A proline at the start of a helix, flanked by polar residues, marked the site on the target, a Rap1a immunity protein domain-containing protein from Pseudomonadota. The binder was an antibody Fv. All structures and outcomes described here were computed by a predictive model, and none was measured.

Target sequence: MPKKLSPFSFVKHLLVSCLLLTTAALATSTATRADFIDGNALQLYCTSQNPTDDAICIVYITGAVDAFTTVDLFSEKSSDNKRVFCMPEGIQPDALKATTMTWMQRPEANLDFAATLLIWGAMKNSYGCPE

Starting design: VH: QVQLVQSGAEVKKPGASVKVSCKGSGYTFTSYTMHWVRQAPGQRLEWIGEILILLQYKKYNQKFKGRVTLTVDISASTAYMELSSLRSEDTAVYYCARFPVGEYGGFDIWGQGTLVTVSS VL: DVVMTQSPLSLPVTPGEPASISCRSSQSLVTGAGINSLNWYLQKPGQSPQLLIYGASNRASGVPDRFSGSGSGTDFTLKISRVEAEDVGVYYCMQGNLLPLTFGQGTKVEIK

The predicted pose of the binder on its target:
Amino acid sequence: MPKKLSPFSFVKHLLVSCLLLTTAALATSTATRADFIDGNALQLYCTSQNPTDDAICIVYITGAVDAFTTVDLFSEKSSDNKRVFCMPEGIQPDALKATTMTWMQRPEANLDFAATLLIWGAMKNSYGCPE
Amino acid sequence: QVQLVQSGAEVKKPGASVKVSCKGSGYTFTSYTMHWVRQAPGQRLEWIGEILILLQYKKYNQKFKGRVTLTVDISASTAYMELSSLRSEDTAVYYCARFPVGEYGGFDIWGQGTLVTVSS
Amino acid sequence: DVVMTQSPLSLPVTPGEPASISCRSSQSLVTGAGINSLNWYLQKPGQSPQLLIYGASNRASGVPDRFSGSGSGTDFTLKISRVEAEDVGVYYCMQGNLLPLTFGQGTKVEIK
């Protein structure tokens, strides 16, 4: 019996643990994606002059914003969380599109992010509640 | 069946406004964009603008920007086109036509047309 | 604006003969999805336009198979394999790719 943990046994357990963590991370990243499109796809639709693509753009953005405000409502009602978004009353879909495109055209924007993450950032920047 | 029925012919003086209605029936009104197209006598068809009905999202031909307003009454399944500051060159037949949202298609259903005559 | 140019502008035909109408756009009509956003409409005398062809080559519902569309990019053709008396009217191409949507001048098809 080794009276103490062998350095070689410790290294083996560490290597196996690292391999399992790496395998789990790879399996997680390849098994499920929460997003259907990224910022590159959204930008393609939203900068297209084609009316079909523009319709896809506007429906996607308004759908995402509707989901965000729904989550805000549930969070406010079921916990002490404040609303994240203070959307102007009567805000129009073309304003949401313009806000999103301005946000995504920043030099630091990463269009490989999920499209909903980029829309979230745009809405938070322009319409986030104080504090 | 599926149809678009427009309001009747109008006679207007220069500087007036006209509002043409287009009532859809036999289909899900909010699944479409409504487009407006006009045809002056002996001339080609000219696109005026569109409204994505469900979201009331609008696009206009820049030629008409500032003079045209597109609206809808979803509960009445009716789209409207208002053209202001009328001129004699606005004399035309005005059509509504539907286009499915999110498809690469065409205007499969047109209204019967509304003649708008602008004369002094 | 995308300029749509049709040829010929007048097309007298004998019933049972073929007809061919050309449409050229000043810009490519290929969408990001690889679809040619080119439509053909027929306006019969005293009627609203009716859709014949969409996506350059797809017949609309109820359109007889004597109508066919072809072409890609900037050059498009509508063919009628055997013209019938009911086919008279003005044929328009339309581009649906870039706002504002624009139409050709029209080709008047009539029985001679």

Numbering is sequential along each chain. Binder residues are labelled HC (heavy chain) or LC (light chain), and unlabelled residues are the target's.

At the start, LC CDR3 met that proline, P51, along with Q49 and N50. HC CDR3 lay against T52 and D53, while HC CDR2 followed the helix from D54 to T62 and reached D94. Each mutant was compared with the parent sequence, the best design up to that point.

## Mutant 1

Changing HC Y to M at position 104 made predicted binding far weaker. The tyrosine had rested on T52 and hydrogen-bonded to D53. Methionine lacks both ring and hydroxyl, a likely cause, although the mutant could not be placed reliably.

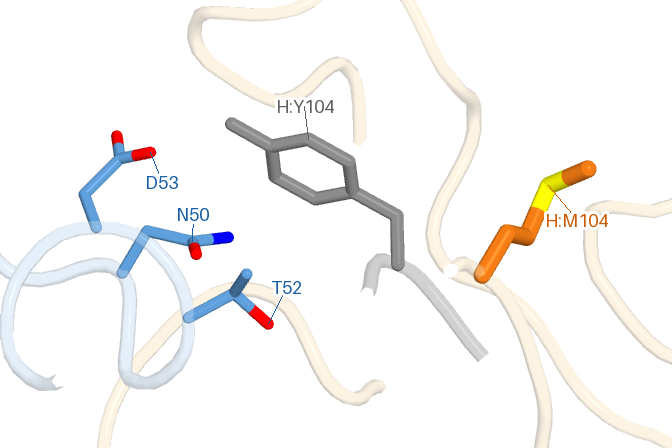
HC Y to M at position 104 beside N50, T52 and D53, with the old side chain gray, the new one orange and target residues blue. Only one of the repeated predictions is pictured each time, with dashes for its possible hydrogen bonds; the text follows the consensus of the predictions, so the two can differ.

## Mutant 2

HC L to F at position 52, combined with HC F to L at position 99, ranked far worse. HC L52 had contacted A55, and HC F99 had grazed T52. No dependable complex emerged, and neither mutation could be blamed individually.

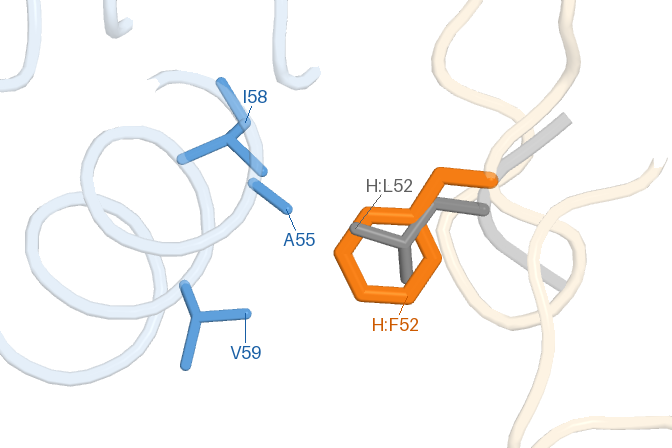
HC L to F at position 52, near A55, I58 and V59.

## Mutant 3

The predicted effect of HC K to N at position 59 was negative. The lysine had sat near K97, so removing its like charge might have been expected to help. The mutant's placement was uncertain, and the contacts left the loss unexplained.

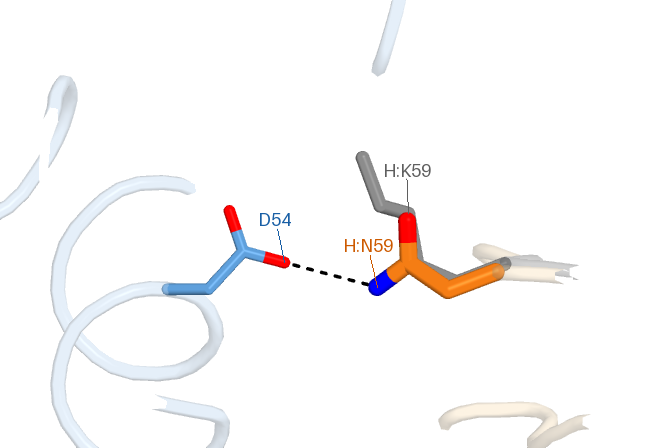
HC K to N at position 59, beside D54.

## Mutant 4

With LC G to I at position 32, the Fv was predicted to bind far more tightly. The CDR1 glycine had made no consistent contact, whereas isoleucine lay against L44, Y45 and D53, probably burying hydrophobic surface that glycine could not reach. This mutant became the parent sequence.

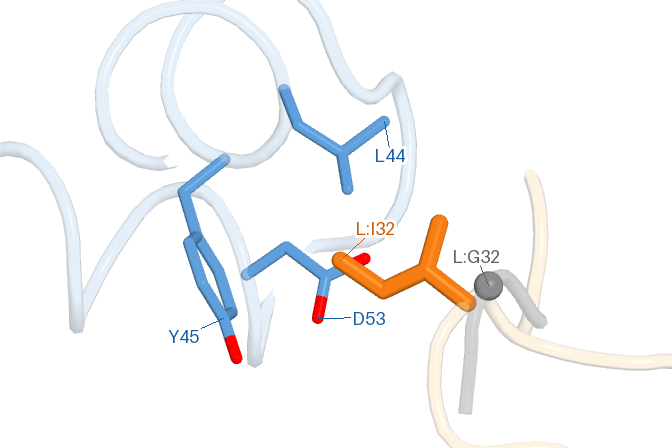
LC G to I at position 32, with L44, Y45 and D53.

## Mutant 5

Pairing HC L to P at position 55 with HC F to S at position 99 weakened predicted binding. Proline retained T62 but exchanged V59 for P93, and serine lost a marginal contact with T52. HC K59 gained a salt bridge to D54, while LC L99 lost its backbone hydrogen bond with Q49. Poorer hydrophobic packing at either mutated position may have contributed.

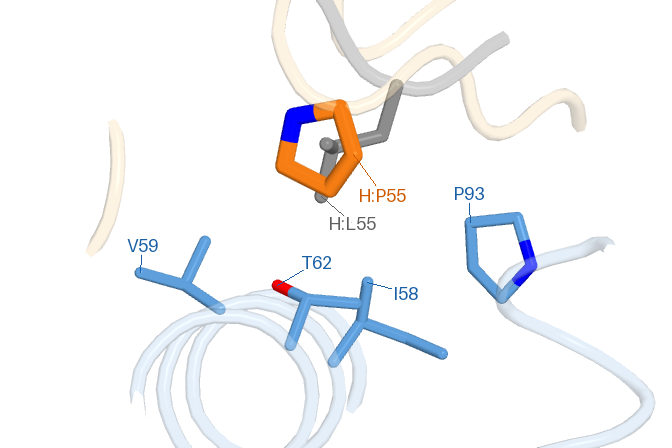
HC L to P at position 55, among I58, V59, T62 and P93.

## Mutant 6

LC T to Y at position 31 ranked far worse. Threonine had only brushed N50, and the mutant had no trustworthy binding geometry. The larger ring may have crowded this region, but the contacts did not establish a cause.

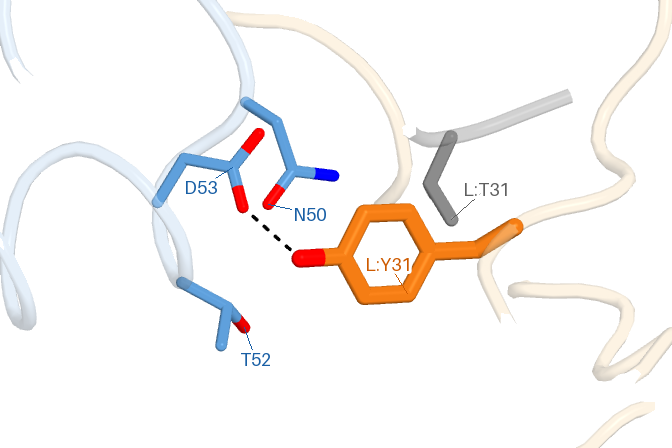
LC T to Y at position 31, near N50, T52 and D53.

## Mutant 7

HC Y to W at position 104 had a strongly negative predicted effect. Tyrosine had covered T52 and D53 and hydrogen-bonded to the latter; the mutant could not be positioned with confidence. Together with the methionine result, this suggested a need for tyrosine's particular shape and hydroxyl.

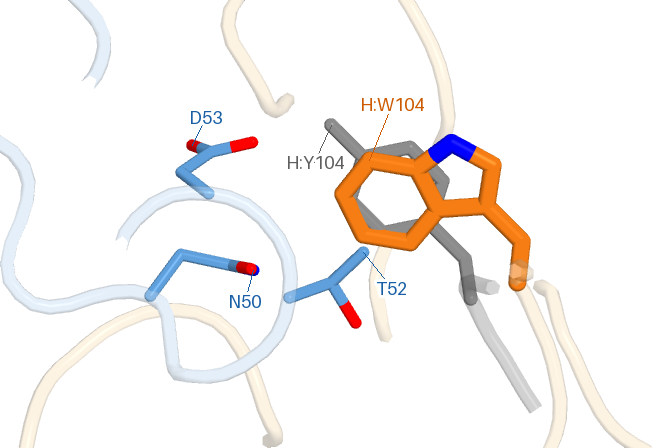
HC Y to W at position 104, beside N50, T52 and D53.

## Mutant 8

Predicted binding was far weaker with HC Y to M at position 57 and HC Y to L at position 104. HC Y57 had hydrogen-bonded to D54 and leaned on D54, I58 and D94, while HC Y104 had bonded to D53. Neither replacement offers a hydroxyl, which plausibly mattered, but no reliable complex formed and their effects were not separated.

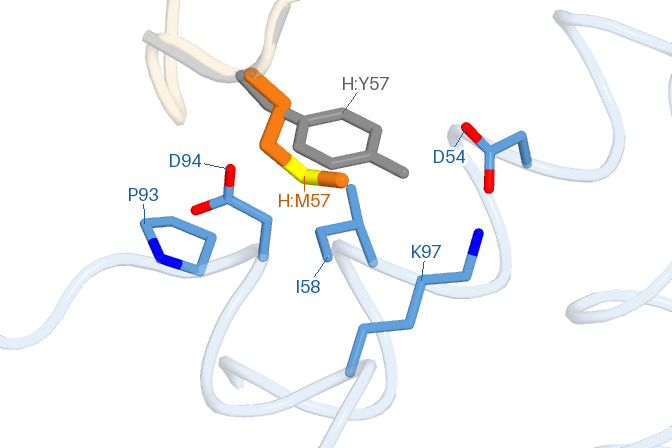
HC Y to M at position 57, laid onto the earlier design's pose, with D54, I58 and D94.

## Mutant 9

HC G to F at position 102 ranked better. Glycine had scarcely reached T52 and I56, whereas the ring settled against I56 and V59, and HC Y104 added contact with N50. Covering the helix's aliphatic side chains probably supplied the gain, and the mutation was carried forward.

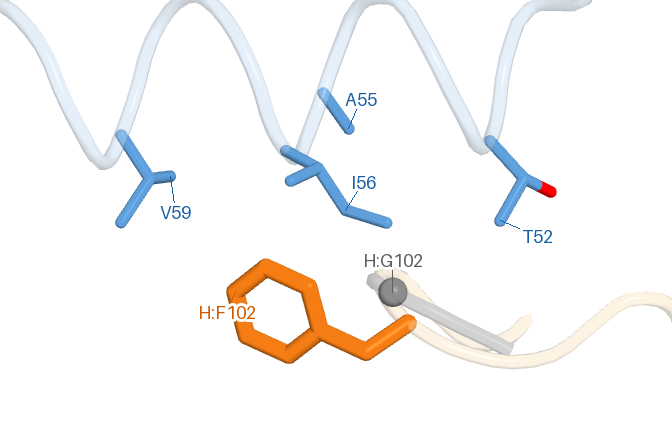
HC G to F at position 102, with T52, A55, I56 and V59.

## Mutant 10

The mutant with LC L to E at position 101 was predicted to bind more weakly. Leucine had sat against P51, which glutamate hardly reached. LC L99 also lost P51, and its hydrogen bond to Q49 no longer joined backbone to backbone. A charged group probably suited the nonpolar proline ring poorly.

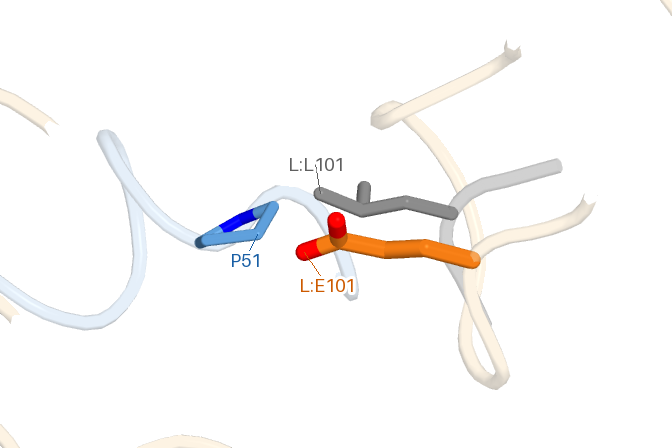
LC L to E at position 101, beside P51.

## Mutant 11

Together, LC I to P at position 32 and LC N to Y at position 97 ranked far worse. Proline kept L44 but traded Y45 and D53 for S48. Tyrosine touched S48 and made backbone bonds with Q49 and N50, but lost asparagine's side-chain bond to N50. The HC gained contacts at P51 and T52 while HC F102 left I56 and V59, suggesting an unfavorable shift of the whole interface.

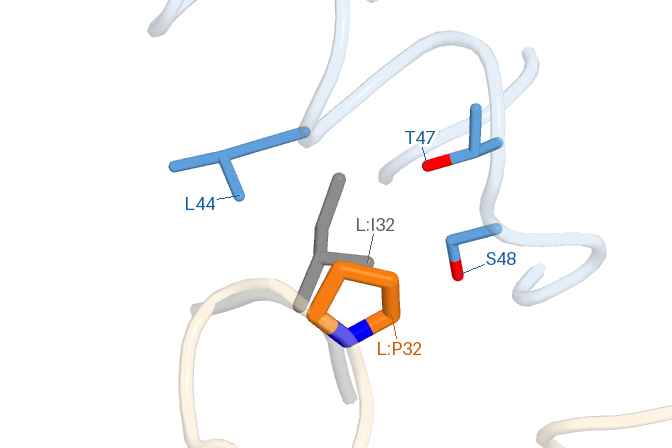
LC I to P at position 32, with the old binder laid onto the new pose, near L44, T47 and S48.

## Mutant 12

LC G to A at position 96 left predicted binding about the same. Both residues hydrogen-bonded to N50 through their backbone, so the added methyl apparently mattered little. The parent sequence was retained.

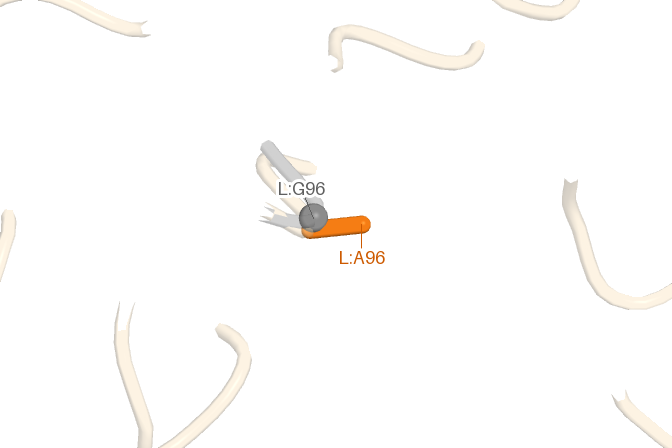
LC G to A at position 96, with no target residue close enough to be drawn.

## Mutant 13

The predicted effect of LC G to Y at position 96 with LC L to Y at position 98 was roughly neutral. LC Y96 preserved the backbone bond to N50, and LC Y98 only skimmed Q49, where leucine had packed. HC F102 lost I56 and LC L99 lost its backbone bond with Q49, at no evident net cost. The parent sequence stayed unchanged.

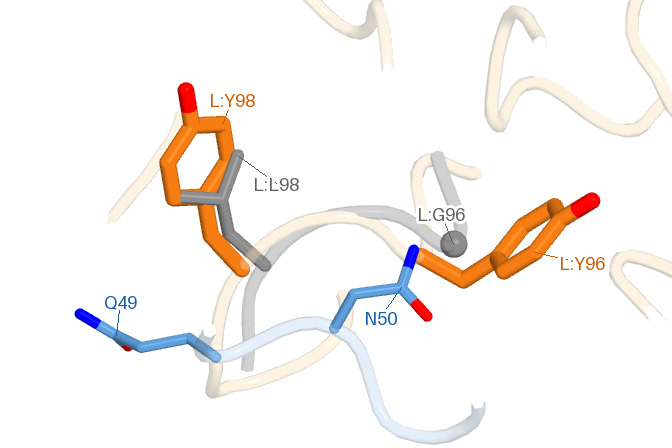
LC G to Y at position 96 and L to Y at position 98, with Q49 and N50.

## Mutant 14

Predicted binding was stronger with HC V to S at position 101 and LC L to Y at position 98. Serine, like valine, touched the target only lightly, and tyrosine maintained packing against Q49. HC E50 gained P51, HC F102 exchanged I56 for A55, and LC L99 rearranged its hydrogen bond to Q49. The gain could not be assigned to either mutation alone, and both entered the parent sequence.

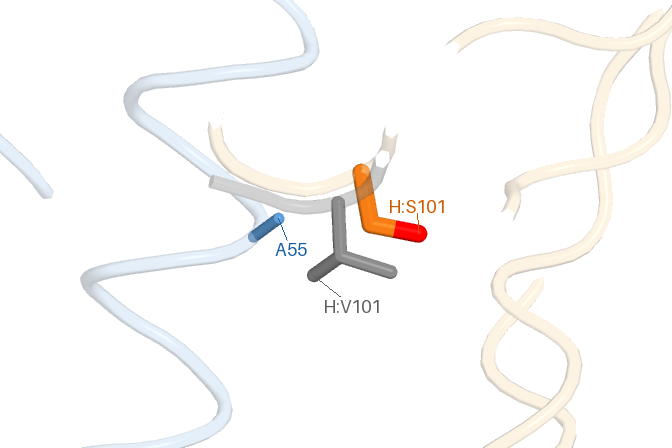
HC V to S at position 101, near A55.

## Mutant 15

HC F to M at position 102 ranked worse. Methionine kept A55 but contacted I56 in place of V59. Since phenylalanine had also outranked glycine, a broad, rigid ring seemed the better cover for this hydrophobic patch.

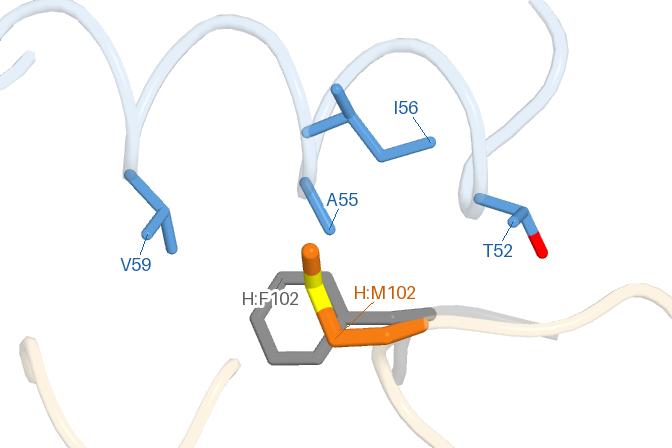
HC F to M at position 102, with the old binder laid onto the new pose, near A55, I56 and V59.

## Mutant 16

After HC Y to F at position 57, the Fv was predicted to bind far more weakly. The ring still met I58 and D94, but both the hydrogen bond and the packing with D54 disappeared. Only the hydroxyl had been removed, which pointed to its bond with D54 as an anchor.

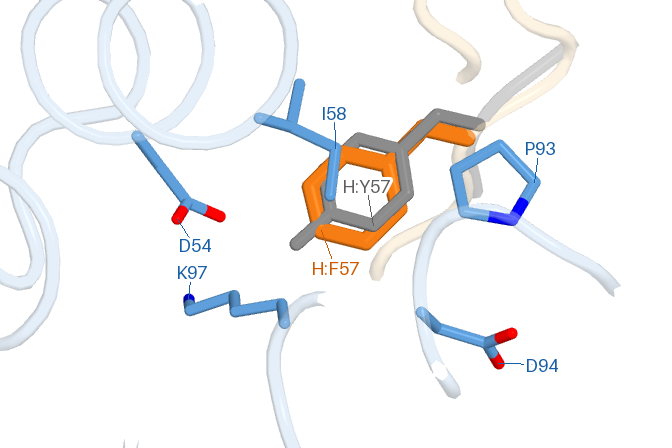
HC Y to F at position 57, with D54, I58 and D94.

## Mutant 17

LC N to S at position 97 ranked far worse. Asparagine had held N50 through both backbone and side chain, whereas serine bonded only through its backbone, probably being too short to do more. HC E50 also left P51 and approached the like charge of D54.

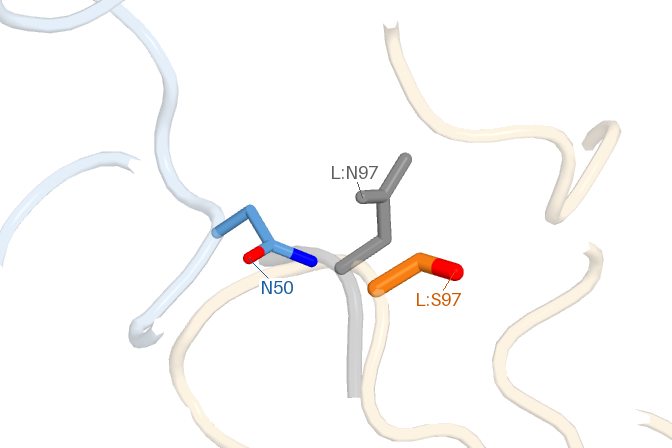
LC N to S at position 97, beside N50.

## Final design

The best design, mutant 14, ranked far better than the start. It carried LC G to I at position 32, LC L to Y at position 98, HC V to S at position 101 and HC G to F at position 102.

Final sequence: VH: QVQLVQSGAEVKKPGASVKVSCKGSGYTFTSYTMHWVRQAPGQRLEWIGEILILLQYKKYNQKFKGRVTLTVDISASTAYMELSSLRSEDTAVYYCARFPSFEYGGFDIWGQGTLVTVSS VL: DVVMTQSPLSLPVTPGEPASISCRSSQSLVTIAGINSLNWYLQKPGQSPQLLIYGASNRASGVPDRFSGSGSGTDFTLKISRVEAEDVGVYYCMQGNYLPLTFGQGTKVEIK

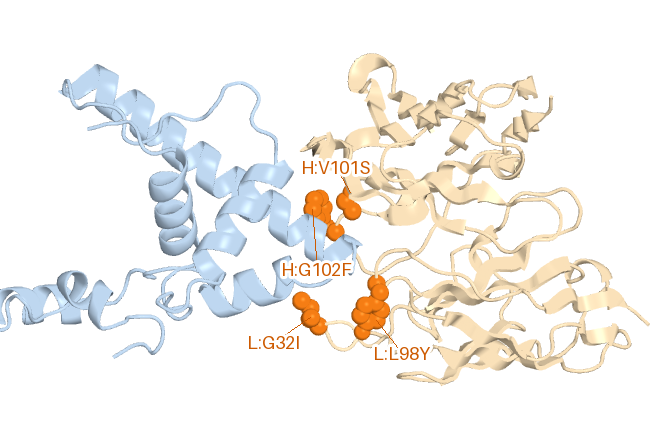
The final complex, with the target pale blue, the binder pale orange and side chains that differ from the start as orange spheres.

The predictions favored specific hydrogen-bond partners for the site's polar centre: tyrosine at HC 57 for D54, tyrosine at HC 104 for D53, and asparagine at LC 97 for N50. Around these they favored hydrophobic cover, with isoleucine at LC 32 on L44 and Y45, phenylalanine at HC 102 on A55 and V59, and leucine at LC 101 on P51. Lysine was preferred to asparagine at HC 59, perhaps for the salt bridge to D54 seen in the final complex. LC 96, which bonded through its backbone, tolerated larger residues.

The predictions argued against replacing either of those tyrosines, shortening LC N97, placing an acid at LC 101 or adding a large ring at LC 31. Prolines at HC 55 and LC 32 also fared poorly, though each was tested only alongside another mutation.